User: The target is a CID domain-containing protein from Nosematidae, possibly just one domain of it.

Target sequence: MTFFSKDYFLKLLKELTIADEQIKSLGVYVISFKEEYDNILEAYSFLYKDSSIHHKLVLLYLANQILQSVKGNDDSISGLQNGFKKFIIENFFKSKREALPYSTICEKFNDLERVWKERGVVKLQ

Starting minibinder: SLEEEVEKLLEEAEKNPNVSEAGRKMVKKVKDMFEKYVKGSVYGKFMLKLMIAILEKILESAKQ

Folding the sequences together gives this model.
């Protein structure tokens, strides 16, 4: 029996805002359920696909928070790290192109790209 | 307060003999989160609500 609810997590992702406290708190929640990384990534990916460009940015801030926060090398931590890195590699530039008409959102995409390149969090090229 | 509710649910879950081993590990994680984040830094209502949701799921599972 698991105490992780995929449906509840989807609700949290849908309601998530760019507020720093919410992003940090949900990041801690995800790491606390690291053994469920397959289900976490599945729910995240499912919602991201159907999200507005504004909400995609919110979800990318969450991915960044998680990648900045994970520590250690156990299988669950590696599962989270590798899964979010792969997701970003596969989806970031497509979404950045989608953001081009919206200057404020586009600036935030540029900020994320810069942080990831400078800090080596995700290899985007 | 939400802080008092988390403390109450943690105590209830720690004392409940029907909580599984997996449940006890999760209670420990929530307790560690509560001690590190709430008592050592500013915590928002969002994080406390997440802790409450986890603990309520554990206690509901123990009713079986």
């Amino acid at each position: 029996m698991t105490f992780f609810s995929k449906d509840y997590f989807l609700k949290l992702l849908k309601e998530l805002t760019i507020a720093d406290e919410q992003i940090k708190s949900l990041g801690v929640y995800v790491i606390s359920f690291k053994e469920e990384y397959d289900n976490i990534l599945e729910a995240y990916s499912f919602l991201y696909k159907d999200s507005s460009i504004h909400h995609k940015l919110v979800l990318l801030y969450l991915a960044n928070q998680i990648l900045q926060s994970v520590k250690g090398n156990d299988d669950s931590i590696s599962g989270l790290q590798n899964g979010f890195k792969k997701f970003i590699i596969e989806n970031f530039f497509k979404s950045k192109r989608e953001a081009l008409p919206y200057s404020t959102i586009c600036e935030k995409f540029n900020d994320l790209e810069r942080v990831w390149k400078e800090r080596g969090v995700v290899k985007l090229q | 307060s939400l802080e008092e509710e988390v403390e109450k649910l943690l105590e209830e879950a720690e004392k409940n003999p029907n909580v599984s081993e997996a449940g006890r590990k999760m209670v420990k994680k929530v307790k560690d989160m509560f001690e590190k984040y709430v008592k050592g830094s500013v915590y928002g209502k969002f994080m406390l609500k997440l802790m409450i949701a986890i603990l309520e799921k554990i206690l509901e599972s123990a009713k079986q």

Where does the binder sit?

Expert: Its second and third helices cover a mostly helical site, including the target's hydrophobic Phe3, Tyr8, Leu12, Val28, Tyr29 and Phe33 and polar Glu21, Gln22, Ser25, Ser32 and Glu35. Every structure and binding outcome here is computed, not measured. Each trial edits the best binder so far, called the reference.

User: What happens with methionine 47 to glutamine and isoleucine 54 to glutamate?

Expert: In helix 3, Met47 touches target Ser25 and Val28 and has a backbone hydrogen bond with Glu21; Ile54 meets target Tyr29 and Phe33. Predicted affinity is far lower. No reliable bound arrangement emerges, perhaps because polar groups are costly to bury there.

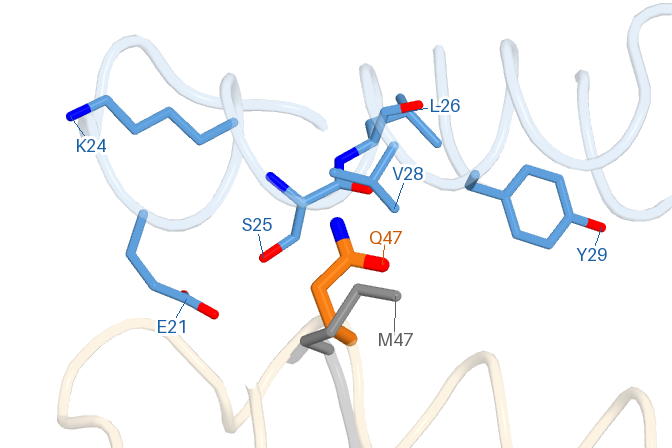
Methionine 47 to glutamine, overlaid on the earlier pose, with the old side chain gray, the new orange, and target residues including Ser25 and Val28 blue. Here and below, any dashes link polar atoms that lie close in one sampled model; the text counts only contacts that most of the models share.

User: Lysine 29 to tyrosine with lysine 57 to threonine?

Expert: Lys29, in helix 2, hydrogen-bonds to the target's Ser32 backbone and forms a salt bridge with Glu35; Lys57 lies against target Phe3. The predicted loss is large. The binder's placement becomes uncertain, possibly in part because tyrosine cannot replace that charge pair.

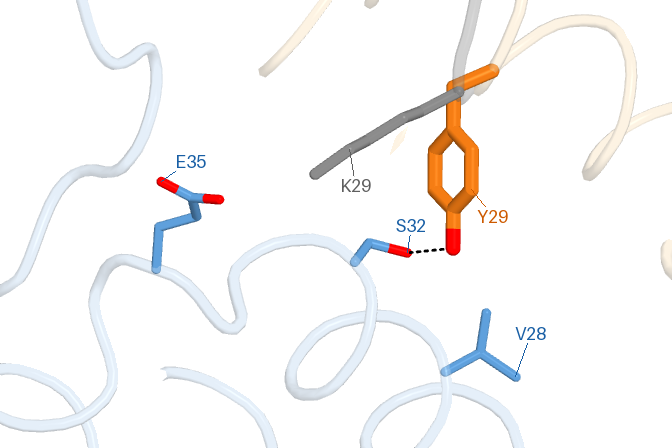
Lysine 29 to tyrosine, with target Val28, Ser32 and Glu35.

User: And valine 42 to lysine?

Expert: Val42 sits in a loop without lasting target contact. The variant is more likely to bind, by the model, and becomes the reference. Lys42 also lacks a consistent partner, so contacts don't explain this.

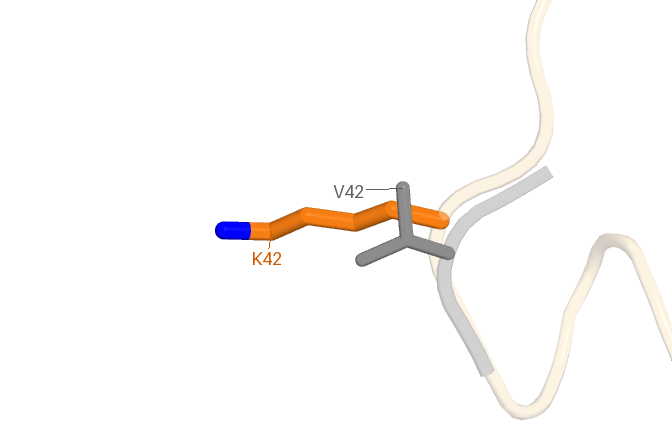
Valine 42 to lysine, with no target residue close enough to draw.

User: What about alanine 22 to lysine and methionine 33 to arginine?

Expert: In helix 2, Ala22 grazes target Met1 and Phe3, while Met33 rests on target Val28. The pair is predicted to destabilize the complex greatly. Lys22 hydrogen-bonds to Met1's backbone and Arg33 keeps Val28, but binder Met26, Lys29 and Tyr37 lose their respective contacts with target Phe3, Ser32 and Val28, suggesting the helix shifts.

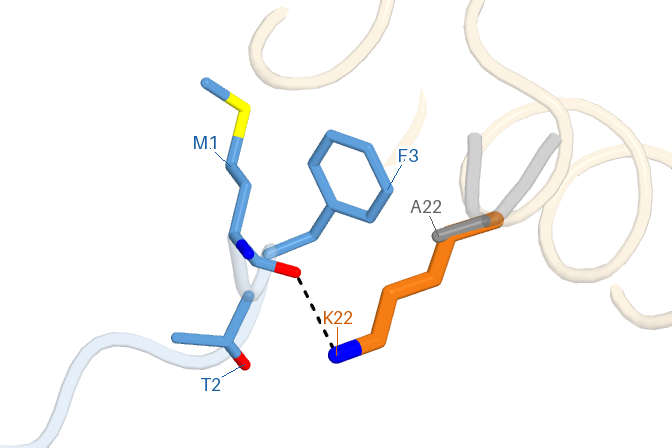
Alanine 22 to lysine, with target Met1, Thr2 and Phe3.

User: Alanine 22 to glutamate with methionine 47 to leucine?

Expert: Ala22 skims target Met1 and Phe3; Met47 meets target Glu21, Ser25 and Val28. Predicted affinity is lower. Glu22 stays peripheral, and Leu47 keeps the packing but loses the backbone hydrogen bond with Glu21, a possible cause.

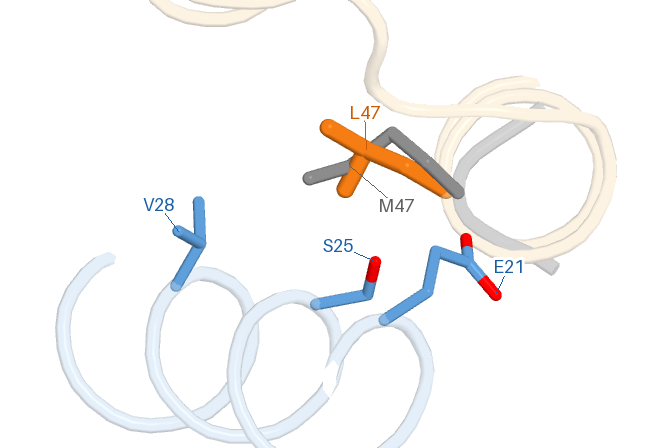
Methionine 47 to leucine, with target Glu21, Ser25 and Val28.

User: Suppose alanine 22 to glutamate comes with serine 20 to aspartate?

Expert: Ala22 and the loop residue Ser20 both brush target Met1 and Phe3. This is a predicted loss. Glu22 still brushes both, Asp20 only Phe3. Two nearby negative charges may be unfavorable, though the contacts reveal little.

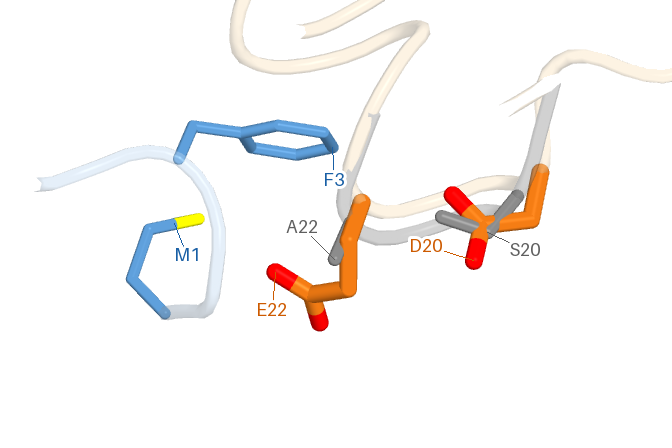
Alanine 22 to glutamate and serine 20 to aspartate, with target Met1 and Phe3.

User: How do methionine 33 to tyrosine and lysine 57 to valine fare?

Expert: Met33 touches target Val28, and Lys57 target Phe3. By the model, this variant is much less likely to bind. It has no dependable placement; the rigid ring may fit poorly, or valine may be too short to reach Phe3.

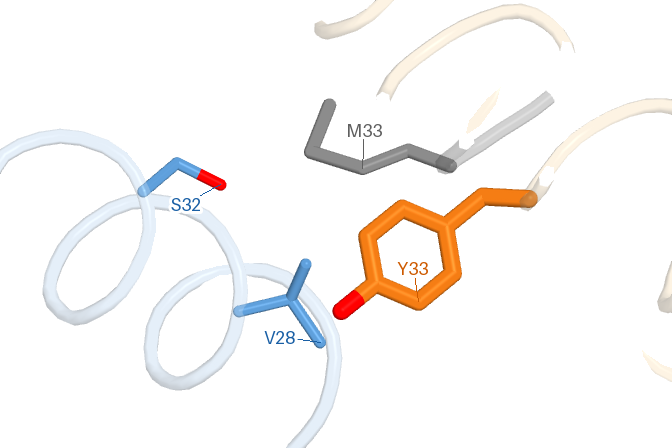
Methionine 33 to tyrosine, with target Val28 and Ser32.

User: Methionine 47 to leucine with leucine 50 to phenylalanine?

Expert: Met47 contacts target Glu21, Ser25 and Val28; Leu50, a helical turn away, nestles among target Leu12, Ser25 and Tyr29. The edits are expected to reduce affinity. Phe50 adds target Leu26, but Leu47 again lacks the Glu21 hydrogen bond. That absence or crowding by the ring could be responsible.

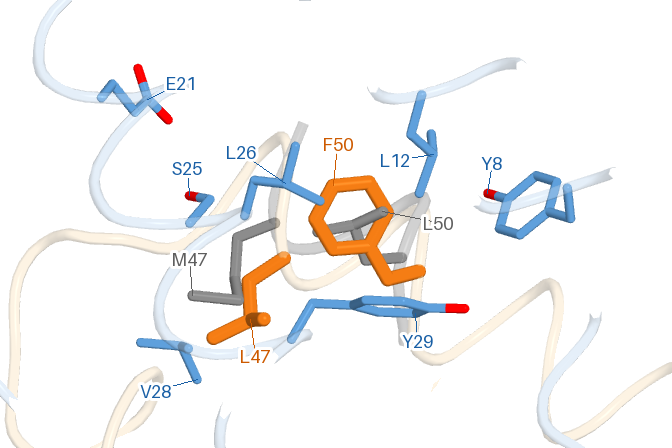
Leucine 50 to phenylalanine and methionine 47 to leucine, with target residues including Leu12, Ser25 and Tyr29.

User: And leucine 50 to phenylalanine with isoleucine 54 to valine?

Expert: Leu50 meets target Leu12, Ser25 and Tyr29; Ile54 spans target Tyr29 and Phe33. A large predicted loss follows. Phe50 trades Ser25 for target Tyr8, Val54 loses Tyr29, and binder Met47 loses its bond with target Glu21. New contacts appear elsewhere, including binder Phe46 with target Leu26, suggesting a rearranged but poorer fit.

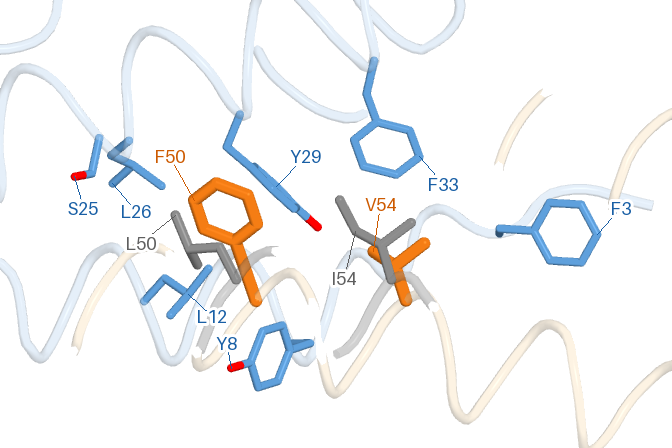
Leucine 50 to phenylalanine and isoleucine 54 to valine, with target residues including Tyr8, Tyr29 and Phe33.

User: What does methionine 33 to arginine do alone?

Expert: Met33 lies against target Val28. Predicted affinity is much lower. Arg33 retains Val28, but binder Met26, Lys29 and Tyr37 lose the same contacts as when Lys22 accompanies it. Arginine alone apparently suffices to unsettle helix 2 in this reference.

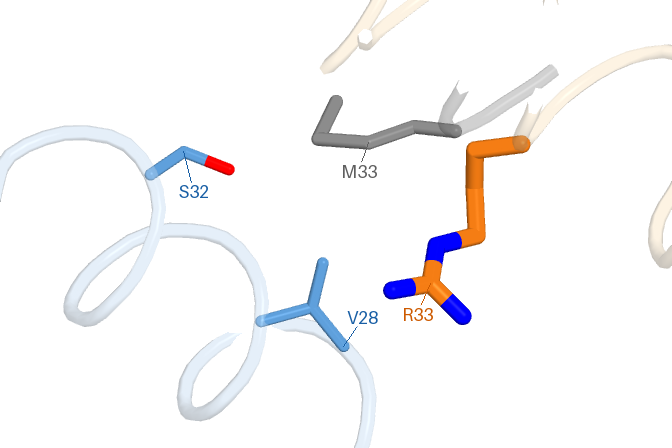
Methionine 33 to arginine, with target Val28 and Ser32.

User: Methionine 33 to glutamine with tyrosine 37 to leucine?

Expert: Both original residues cover target Val28. The pair is predicted to destabilize the complex severely. Gln33 hardly reaches Val28 and Leu37 has no persistent contact, probably leaving that hydrophobic spot exposed.

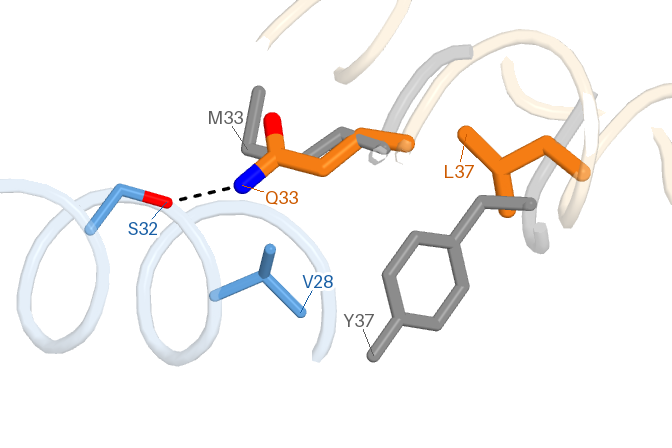
Methionine 33 to glutamine and tyrosine 37 to leucine, with target Val28 and Ser32.

User: What about isoleucine 54 to valine and serine 61 to leucine?

Expert: Ile54 contacts target Tyr29 and Phe33; Ser61, further along helix 3, grazes target Met1 and Phe3. The model makes this variant less likely to bind. Leu61 settles against Met1 and Phe3, and binder Ala22 against Phe3, but Val54 loses Tyr29 and binder Met33 loses target Val28. Extra packing at the edge seemingly cannot repay central losses.

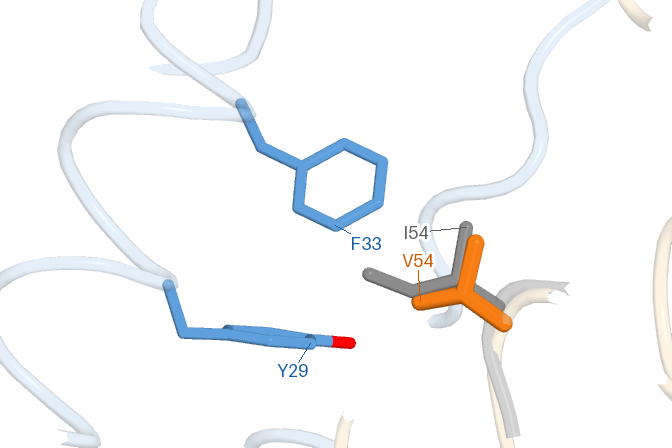
Isoleucine 54 to valine, with target Tyr29 and Phe33.

User: Lysine 29 to leucine with alanine 53 to leucine?

Expert: Lys29 engages the target's Ser32 backbone and Glu35; Ala53, in helix 3, sits against target Tyr8. These edits are expected to reduce affinity sharply. No trustworthy pose results. Leucine cannot make lysine's polar bonds, and at position 53 it may crowd Tyr8.

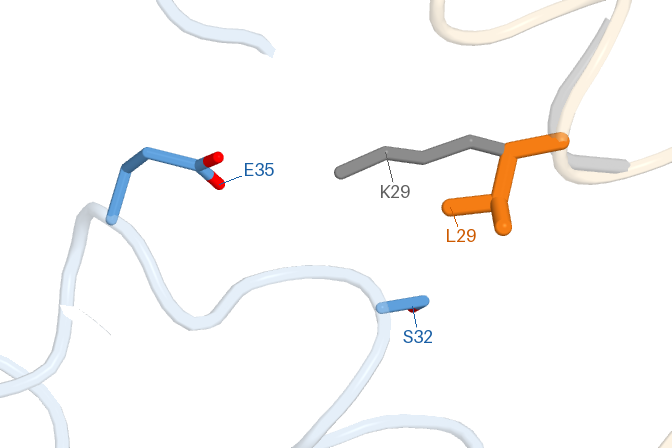
Lysine 29 to leucine, overlaid on the earlier pose, with target Ser32 and Glu35.

User: Serine 41 to glycine with phenylalanine 46 to tyrosine?

Expert: Ser41, in the loop, has no regular target partner; Phe46, in helix 3, touches target Leu12, Gln22 and Ser25. This is a predicted gain, and both edits enter the reference. Gly41 stays off the interface. Tyr46 keeps Gln22 and Ser25, drops Leu12 and gains a backbone hydrogen bond with target Glu21. Either that bond or glycine's freedom to turn could help.

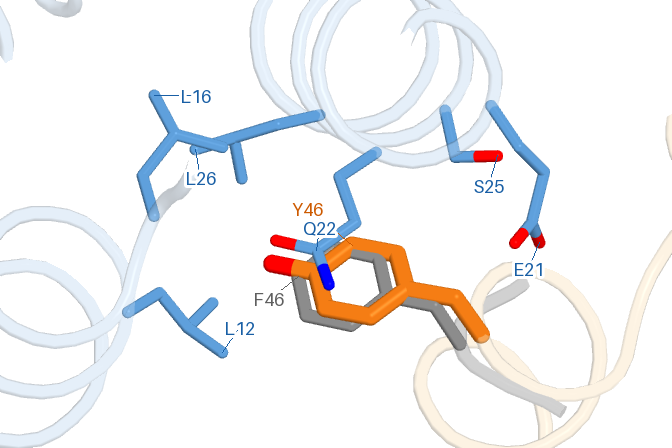
Phenylalanine 46 to tyrosine, with target residues including Glu21, Gln22 and Ser25.

User: Alanine 22 to lysine by itself?

Expert: Ala22 lightly touches target Met1 and Phe3. Predicted affinity is essentially unchanged, so the reference stays. Lys22 makes the same glancing contacts, probably leaving its charge in solvent.

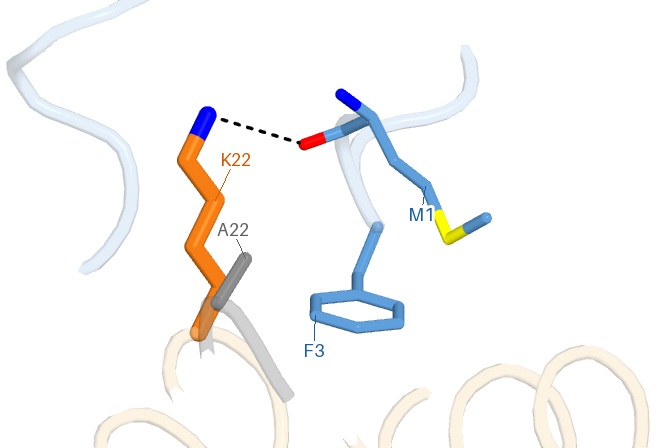
Alanine 22 to lysine, with target Met1 and Phe3.

User: And methionine 26 to glutamate?

Expert: Met26, in helix 2, leans on target Phe3 and Phe33. The variant is about as likely to bind, by the model, and is not kept. Glu26 touches both rings, perhaps through its methylene groups. Binder Lys29 loses its salt bridge with target Glu35, and binder Met33 its contact with target Val28, without evident predicted cost.

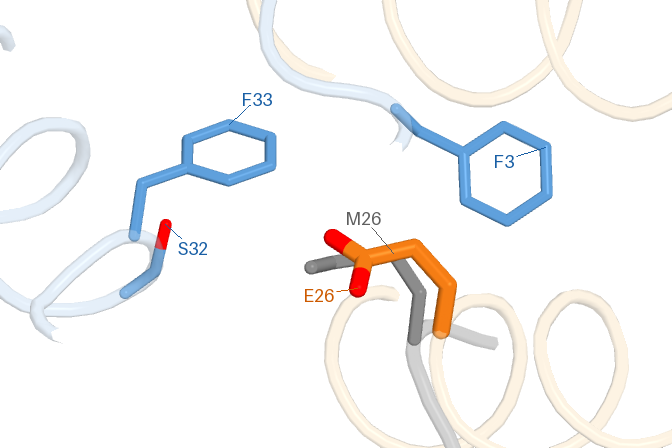
Methionine 26 to glutamate, with target Phe3, Ser32 and Phe33.

User: Methionine 33 to arginine with methionine 51 to leucine?

Expert: Met33 now touches target Val28 and Ser32; Met51, in helix 3, has no sustained target contact. Predicted affinity is higher, making this the reference. Arg33 keeps Val28 and hydrogen-bonds to Ser32, while Leu51 stays off the interface. Given arginine's large predicted loss earlier, Leu51 or the inherited Gly41 and Tyr46 may help accommodate it; no trial separates these possibilities.

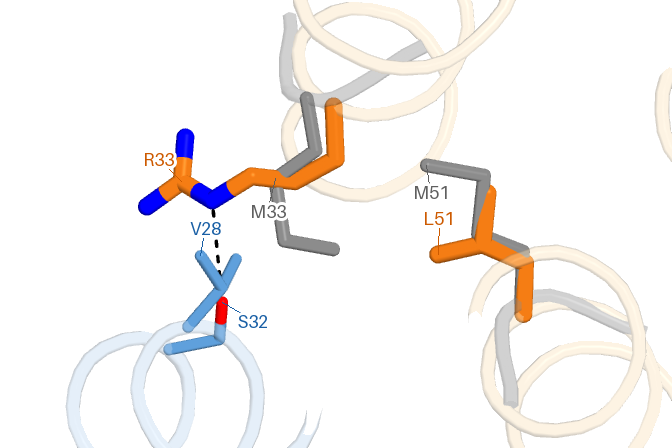
Methionine 33 to arginine and methionine 51 to leucine, with target Val28 and Ser32.

User: Which design is best overall?

Expert: The one carrying Arg33, Gly41, Lys42, Tyr46 and Leu51. Its modelled interface is confident, and its predicted affinity is far higher than the starting design's.

Final sequence: SLEEEVEKLLEEAEKNPNVSEAGRKMVKKVKDRFEKYVKGGKYGKYMLKLLIAILEKILESAKQ

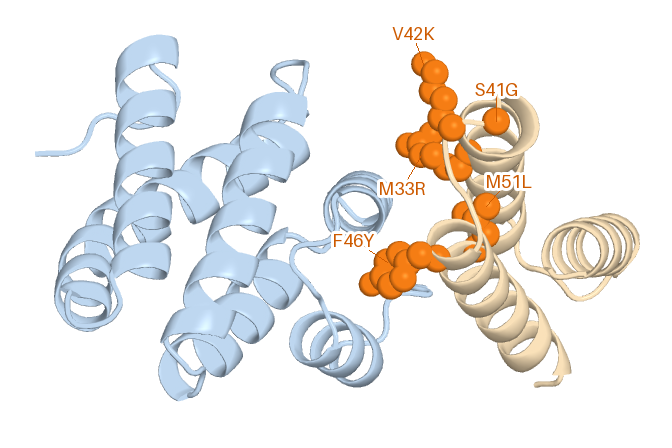
The final complex, with the target pale blue, the binder pale orange and side chains differing from the start as orange spheres.

User: What does this target want from a binder?

Expert: The predictions favor a closely fitted hydrophobic center: binder Met47 against target Ser25 and Val28, Leu50 against target Leu12 and Tyr29, and Ile54 across target Tyr29 and Phe33. Around it, binder Tyr37 covers target Val28, small Ala53 faces target Tyr8, and binder Met26, Lys57, Ile58 and Ser61 surround target Phe3.

At the polar edges, they favor long hydrogen-bond donors toward target Ser32: binder Lys29 and, only in the final setting, Arg33. Binder Tyr46 lies against target Gln22 and Ser25, while the backbone bond to target Glu21 now comes from binder Gly44. Lysine at binder position 22 and glutamate at 26 appear tolerated.

The predictions disfavor variants that make the center polar, enlarge binder positions 50 or 53, shorten 54, replace Lys29 or uncover target Val28. Those lessons come from paired edits, so each position's share remains uncertain.